The starting design is a nanobody modelled against a BON domain-containing protein from an Anaerolineales bacterium, with all three CDRs touching the target.

Target sequence: MTANDEVMTMEQVEILIRGHIDGHWSEWLGGLQITYVEQDKTRLTGAIADQAMLHGILTKLRDLDAKIISVNLQEGVNHE

Starting nanobody: QVQLVESGGGLVQPGRSLRLSCAASGYTLAGNAVAWYRQAPGKQRELVASIVLDWFTDYADSVKGRFTISRDNGKNTVYLQMNSLKPEDTAVYYCNVDEGDYWGQGTQVTVSS

Co-folded model of the target and the binder:
Amino acid sequence: MTANDEVMTMEQVEILIRGHIDGHWSEWLGGLQITYVEQDKTRLTGAIADQAMLHGILTKLRDLDAKIISVNLQEGVNHE
Amino acid sequence: QVQLVESGGGLVQPGRSLRLSCAASGYTLAGNAVAWYRQAPGKQRELVASIVLDWFTDYADSVKGRFTISRDNGKNTVYLQMNSLKPEDTAVYYCNVDEGDYWGQGTQVTVSS
């Protein structure tokens, strides 16, 4: 039994933070797409491979003094 | 209608413990950052603790090792366990959800002999 039985699922994440982060930080933040929303928020979206990646991204946001508003995870495309 | 209700404050002696609760109605706390702030007389409101994803927590230096933030999504409630209380912890404690800028009315904690 291999990846097909385990159903490799890449989580899709949406992280909302207060304020704006310059888009050039995208690669450092795991390649997440940076989109400005409303006048005062930034949305980071993309795939995460595992919880360690997510923890690293959240830690980097904290290191930038970003105020995290929400984190929502959605099951991504199943590998079949 | 969104409502955050803090409870569990009181008058206690130094060294004792209190557990604060923040119960939400009309709003689902899961997925959202929830924080405890406190405001002592004559001081600005300060962040005490925050939690994201039930496991990503942060604390003010003055409370690290003594306070613990946690959540119970089944009860839509966030807690602040306050151990080894000191007179300097005396304040009104507020629960906050940054999305929508929701605040509770606060609960008084007084630590005194």

Residues are numbered sequentially along each chain, without an antibody numbering scheme. Every structure and outcome here is computed, and none is measured.

CDR1 runs along a target strand, with Gly31 and Ala33 making backbone hydrogen bonds to the target's Val71 and Ile69. In CDR2, Val52 and Leu53 cover the target's Val71, Trp55 and Phe56 lie against a helix, and Thr57 and Asp58 hold that helix's Arg62. In CDR3, Asp98 pairs with the target's Arg18 and Glu99 rests on its Ile69. Framework Tyr37 hydrogen-bonds to the target's Lys67. Each step mutates the nanobody and is compared with the baseline, the best design up to that point.

The first step combines N32V and F56S. Asn32 only grazes the target's Ile69 and Ser70, while Phe56 lies against its His55, Leu58, Thr59 and Arg62. Predicted affinity after the pair is sharply reduced, and no reliable pose emerges. A small polar serine probably cannot cover the helix as the ring does, though the two mutations are not separated.

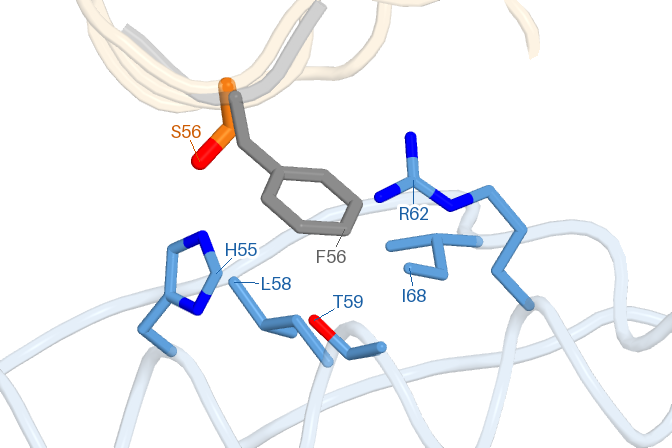
F56S, laid onto the earlier pose, by target His55, Leu58, Thr59, Arg62 and Ile68, with the old side chain gray, the new one orange and target residues blue. The close-ups each come from a single predicted structure, whose polar contacts are dashed; the discussion ignores those that don't recur across predictions.

Next come L53R and D58S in CDR2. Leu53 touches the target's Val71, and Asp58 forms a salt bridge with its Arg62. Under these mutations, modelled affinity moves downward. The pose is too uncertain to read, but putting a charge beside a valine and removing an arginine's acidic partner could each be costly.

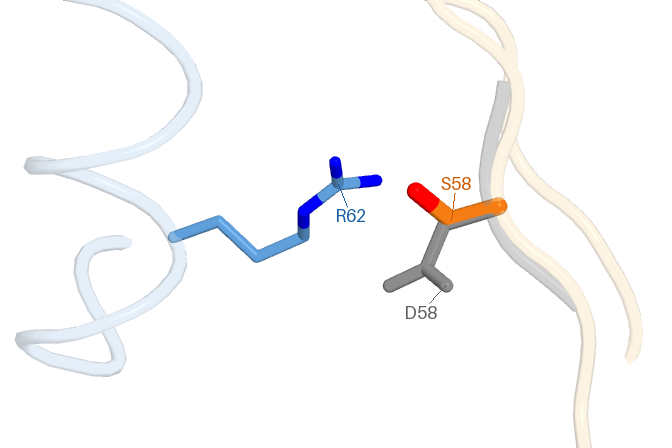
D58S, laid onto the earlier pose, beside target Arg62.

A33M changes a CDR1 residue that touches the target's Ile69 and pairs with its backbone. Carrying A33M, the modelled complex appears more stable than the baseline. Met33 keeps the backbone bond and reaches the target's Ile68, which the binder's Val52 stops touching. The longer, flexible side chain probably fills hydrophobic space that alanine cannot reach. This design becomes the baseline.

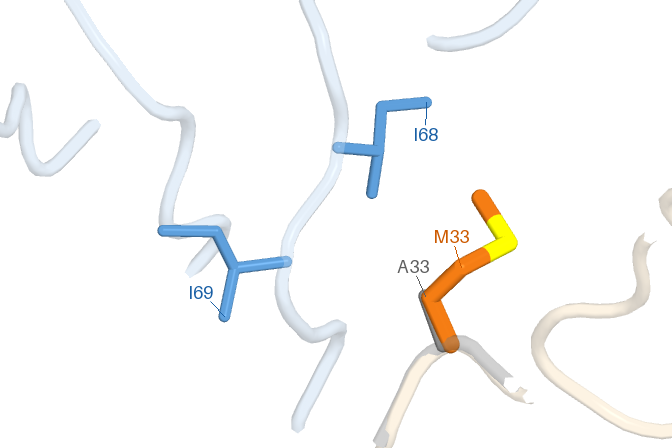
A33M beside target Ile68 and Ile69.

The following step pairs M33A with V52I. Met33 contacts the target's Ile68, and Val52 its Val71. Together they are predicted to hurt binding. Ala33 returns to the target's Ile69, and Ile52 touches both Ile68 and Val71. Reaching Ile68 from position 52 apparently does not make up for the methionine.

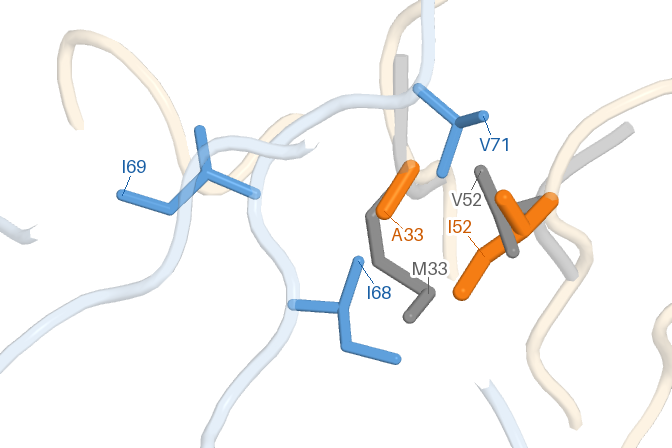
M33A and V52I with target Ile68, Ile69 and Val71.

D58Y and D98R replace two acids. In this baseline, Asp58 rests against the target's Arg62, and Asp98 forms salt bridges with its Arg18 and Lys67. The predicted call is much weaker binding, with no dependable pose. Arg98 would bring a positive charge between two others, so repulsion is plausible, although Tyr58 may contribute.

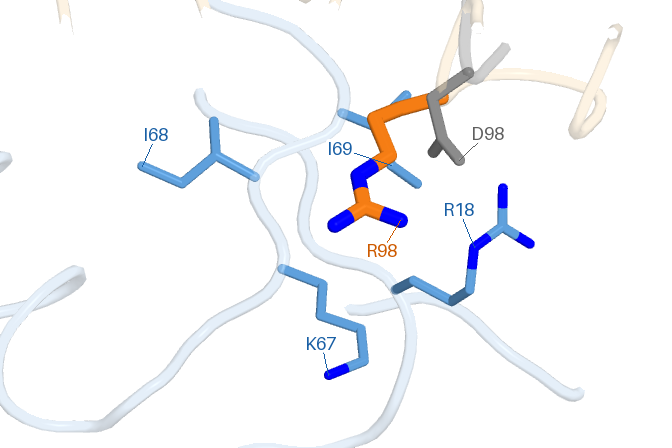
D98R among target Arg18, Lys67, Ile68 and Ile69.

F56A, on its own, trims away the ring that spans the target's His55, Leu58, Thr59 and Arg62. Computed affinity drops steeply, and the binder no longer settles in a clear position. Because nothing else changes, this loss belongs to position 56. The ring likely anchors CDR2 by burying a broad patch of the helix.

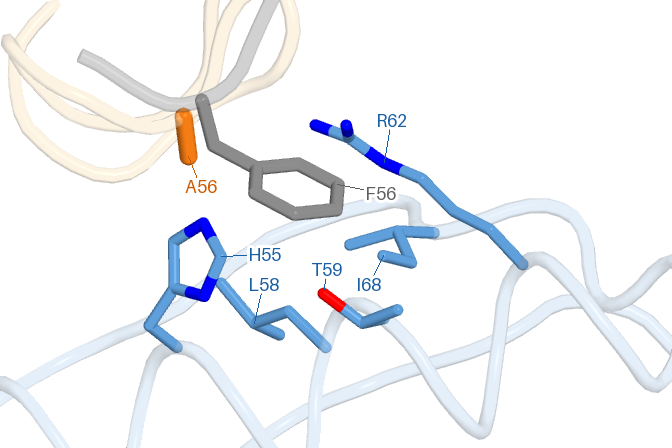
F56A facing target His55, Leu58, Thr59, Arg62 and Ile68.

N32A and F56L alter the light contact with the target's Ile69 and Ser70 and the ring on the helix. Under this pair, expected affinity moves far downward, leaving no trustworthy pose. Leucine is hydrophobic but smaller and branched, which suggests that shape matters here too. An effect of Ala32 cannot be excluded.

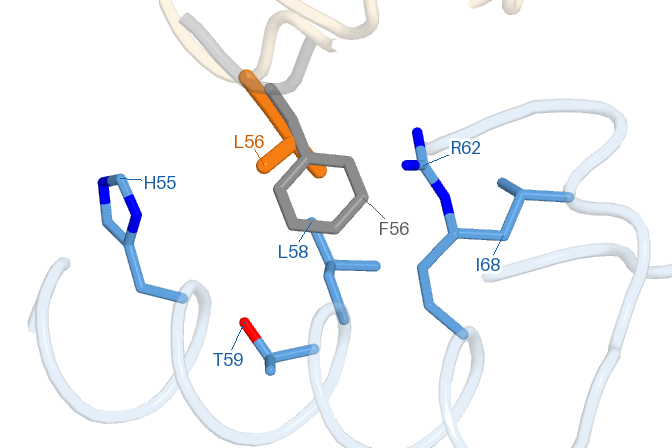
F56L near target His55, Leu58, Thr59, Arg62 and Ile68.

A30R and F56R introduce two arginines. Ala30 has no consistent contact with the target, whereas Phe56 covers the helix. Carrying both, the predicted complex appears far less stable than the baseline, and its geometry is unresolved. Arg56 is the likelier cause, since it would place a charge near the target's Leu58 and Arg62.

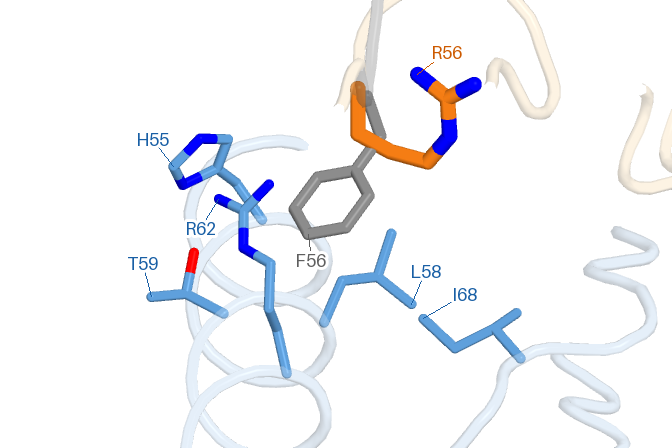
F56R, laid onto the earlier pose, with target His55, Leu58, Thr59, Arg62 and Ile68.

Another step joins M33A to D98I. Met33 touches the target's Ile68, and Asp98 pairs with its Arg18 and Lys67. In the model, this seems to hurt binding. Ala33 again contacts Ile69, while Ile98 makes a backbone hydrogen bond to Arg18 and leans on Lys67 and Ile69. The salt bridges are gone, but losing the methionine could explain the decline by itself.

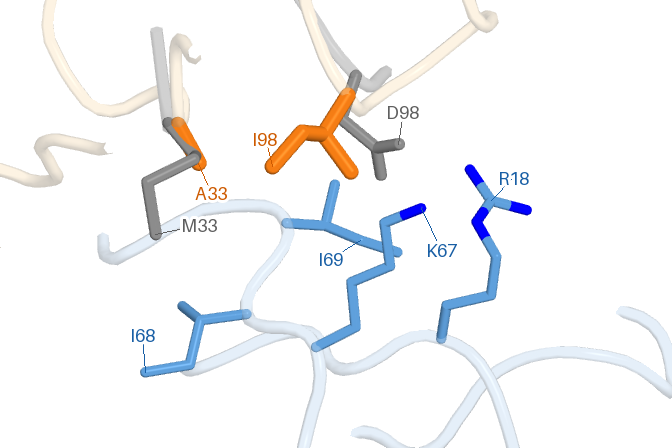
D98I and M33A with target Arg18, Lys67, Ile68 and Ile69.

W55G and F56W change both aromatics on the helix. The binder's Trp55 now covers the target's Gln51, Leu54, His55 and Leu58, with Phe56 alongside. The prediction is a large loss of binding, without a credible pose. Glycine removes a broad surface and may loosen the loop, while tryptophan may be too bulky at 56. Either could be responsible.

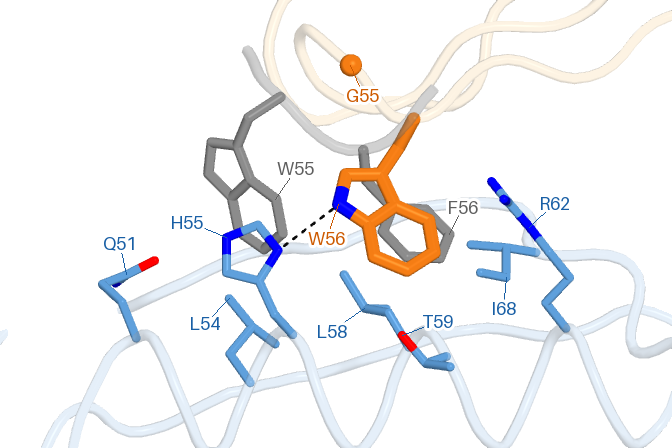
F56W and W55G against target Gln51, Leu54, His55, Leu58, Thr59, Arg62 and Ile68.

M33A is then combined with T57I. Met33 lies against the target's Ile68, and the backbone of Thr57 hydrogen-bonds to its Arg62. Predicted affinity after these mutations is reduced. Ala33 touches Ile69, the binder's Val52 regains Ile68, and Ile57 only brushes Arg62. The lost hydrogen bond may matter, but the return to alanine is again a sufficient explanation.

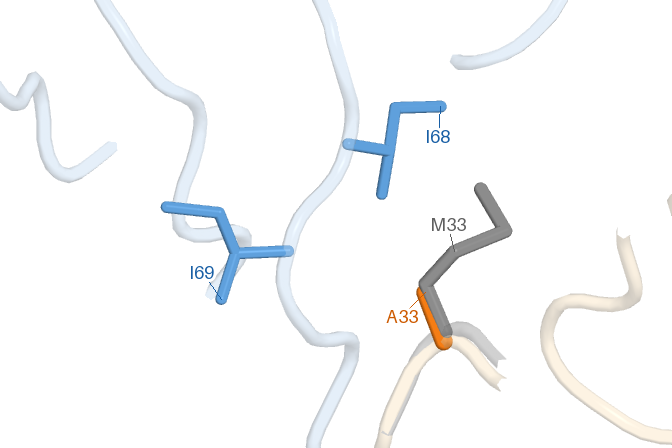
M33A next to target Ile68 and Ile69.

F56L and E99N affect the ring on the helix and the CDR3 glutamate that rests on the target's Ile69. Under the two, computed affinity falls a long way, and no definite pose is found. Leu56 has now fared badly with two different partners, which points to the leucine and says little about Asn99.

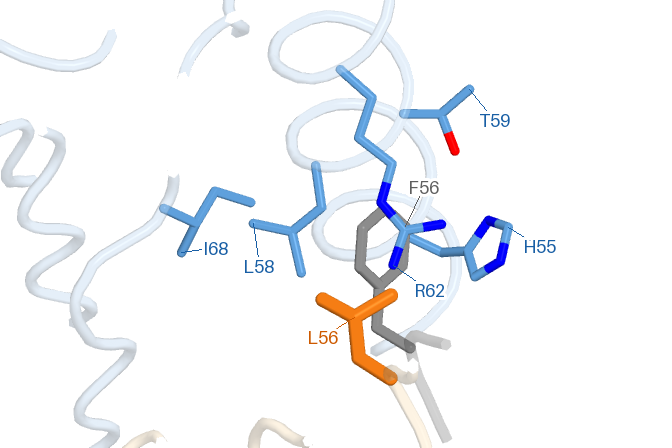
F56L with target His55, Leu58, Thr59, Arg62 and Ile68.

V52A shortens a side chain touching the target's Val71, and D98H replaces the acid between its Arg18 and Lys67. With both, the modelled complex appears much less stable than the baseline, and the binder's placement is uncertain. Thinner hydrophobic packing and lost charge pairing are both reasonable explanations.

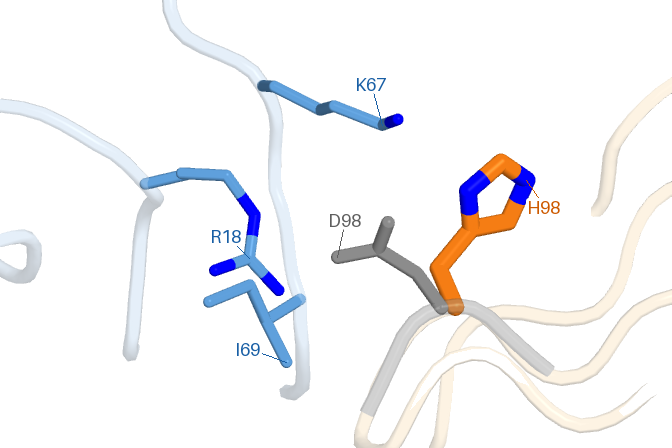
D98H, laid onto the earlier pose, near target Arg18, Lys67 and Ile69.

The next mutations are A30K and T57G. Ala30 makes no lasting contact, while Thr57 bonds through its backbone to the target's Arg62. The pair is expected to hurt binding. Lys30 barely reaches the target's Asn72, and Gly57 keeps only a faint contact with Arg62. Elsewhere, Val52 gains the target's Ser70 and Asp98 loses its Lys67. Glycine may make CDR2 too flexible, though the lysine's share is unknown.

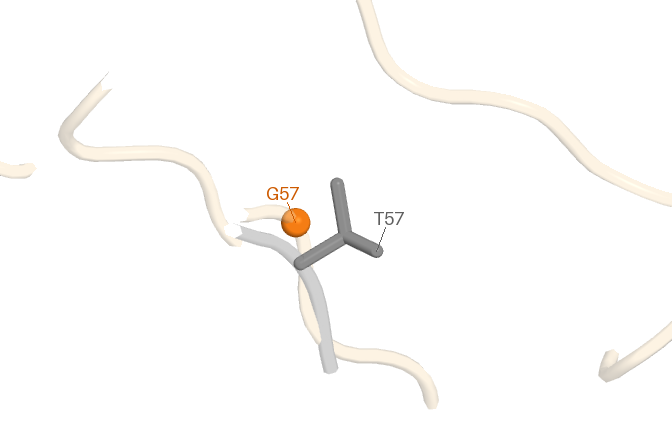
T57G, with no target residue close enough to be drawn.

E99Q and D101E both lie in CDR3. Glu99 touches the target's Ile69, and Asp101 has no regular partner. The predicted call is enhanced binding. Gln99 lies against the target's Arg18, Lys67 and Ile68 and hydrogen-bonds to the Ile68 backbone. Glu101 just reaches Arg18, while Asp98 lets go of Lys67. An amide can donate a hydrogen bond where a carboxylate cannot, which may explain the gain, but neither mutation is tested alone. Both enter the baseline.

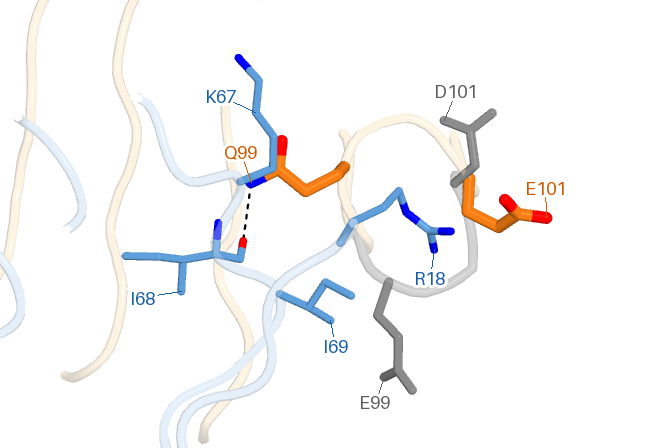
E99Q and D101E, with the old binder laid onto the new pose, by target Arg18, Lys67, Ile68 and Ile69.

F56N and T57F shift the phenylalanine along by one position. In this baseline, Phe56 covers the target's His55, Leu58 and Thr59, and Thr57 lightly touches its Arg62. Modelled affinity is greatly reduced, with no convincing pose. Asparagine is probably a poor cover for the helix, and a ring next door does not rescue it.

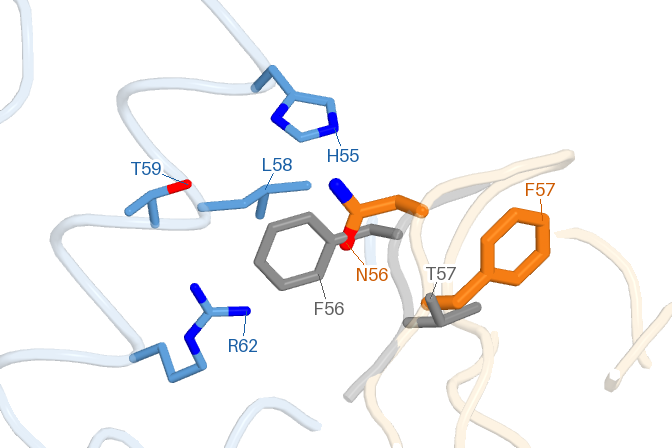
F56N and T57F beside target His55, Leu58, Thr59 and Arg62.

N32Y and F56M follow. Asn32 skims the target's Ile69 and Ser70, and Phe56 sits on its His55, Leu58 and Thr59. Under this pair, predicted affinity moves sharply downward. Tyr32 packs against Ile69 and Ser70, and the binder's Asp98 and Gln99 also gain Ile69. Met56, however, touches only Leu58 and Arg62. The binder's Trp55 loses the target's Gln51 and Leu54, and Met33 loses Ile68. The extra strand contacts seem unable to offset a looser fit on the helix.

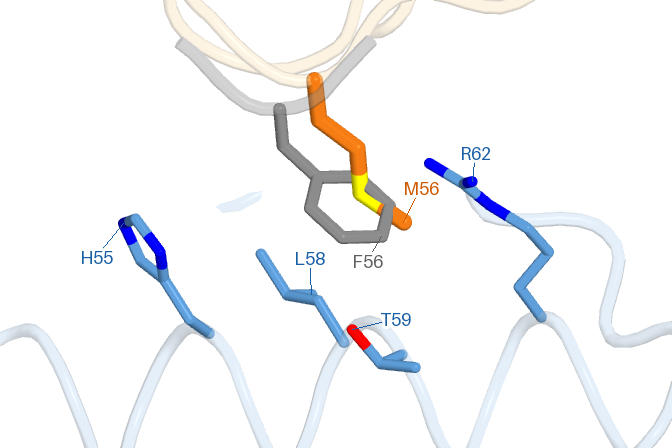
F56M against target His55, Leu58, Thr59 and Arg62.

A30S and N32H are both in CDR1, where Ala30 stays clear of the target and Asn32 grazes its Ile69 and Ser70. Carrying them, the computed complex appears more stable than the baseline. Ser30 still has no steady contact, while His32 rests on Ser70. In CDR3, Asp98 and Gln99 gain the target's Ile69, and the salt bridge to its Arg18 passes from Asp98 to Glu101. The histidine ring plausibly fits the strand better, although an indirect effect of Ser30 remains possible. Both are carried forward.

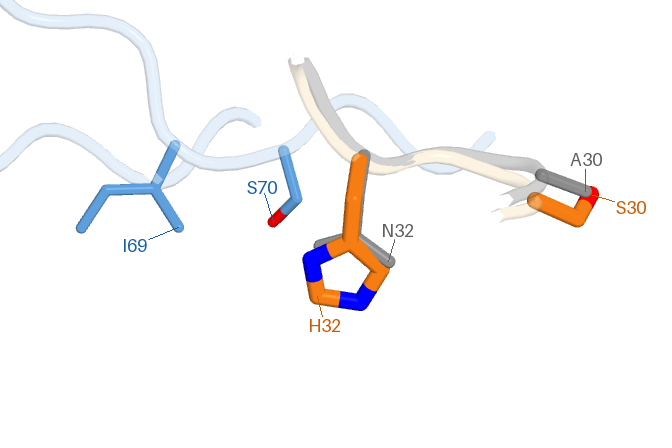
N32H and A30S near target Ile69 and Ser70.

T57S and Q99S introduce two serines. Thr57 again has its backbone bond to the target's Arg62, and Gln99 touches Lys67, Ile68 and Ile69 while bonding to the Ile68 backbone. The pair seems binding-neutral in the prediction. Ser57 barely meets Arg62, and Phe56 loses that residue. Ser99 keeps the Lys67 contact and the Ile68 bond, and adds a backbone bond to the target's Arg18. A hydrogen-bond donor may matter more than size at 99, or gains and losses may cancel. The baseline stays.

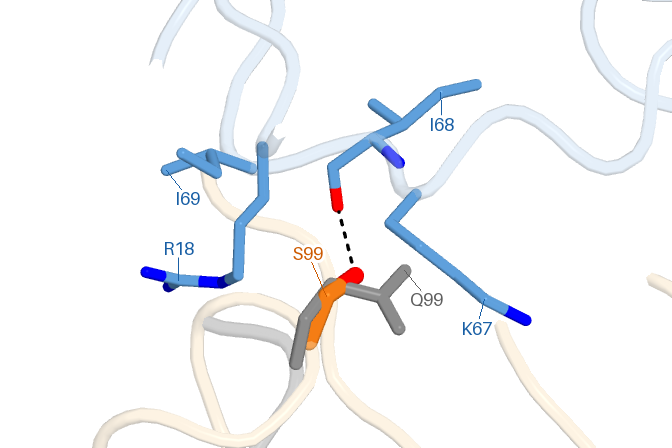
Q99S among target Arg18, Lys67, Ile68 and Ile69.

The best design overall carries A30S, N32H, A33M, E99Q and D101E. It is predicted to bind far better than the start, and its interface is modelled with confidence.

Final nanobody: QVQLVESGGGLVQPGRSLRLSCAASGYTLSGHMVAWYRQAPGKQRELVASIVLDWFTDYADSVKGRFTISRDNGKNTVYLQMNSLKPEDTAVYYCNVDQGEYWGQGTQVTVSS

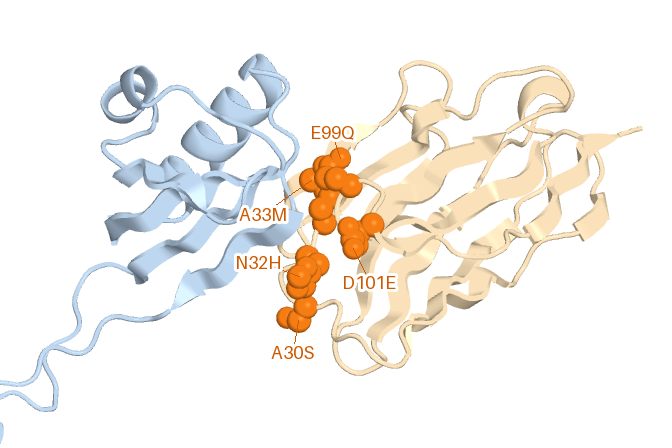
The whole final complex, with the target pale blue, the binder pale orange and the side chains that differ from the start as orange spheres.

The predictions favor a binder that covers the target's helix with aromatics and pairs with the neighbouring strand. On the helix, keep Phe56 over the target's His55, Leu58, Thr59 and Arg62. Every variant replacing it fares far worse, whether the substitute is small, polar, charged, aliphatic or larger, though only alanine is tested alone. Trp55 extends that cover toward the target's Gln51 and Leu54, and Thr57 and Asp58 hold Arg62. These three are worth keeping on weaker evidence, with serine apparently tolerated at 57.

Along the strand, preserve the backbone bonds from binder positions 31 and 33 to the target's Val71 and Ile69. Position 33 favors a long hydrophobic side chain that reaches the target's Ile68, and methionine there is the only gain traced to a single mutation. The best design also has His32 over the target's Ser70, with nonpolar Val52 and Leu53 over its Val71.

In CDR3, the predictions favor a neutral hydrogen-bond donor at 99 for the target's Ile68 backbone, and acids at 98 and 101 near its Arg18. Avoid giving up the ring at 56 or returning to alanine at 33, and be wary of positive charge facing the target's Arg18, Arg62 and Lys67.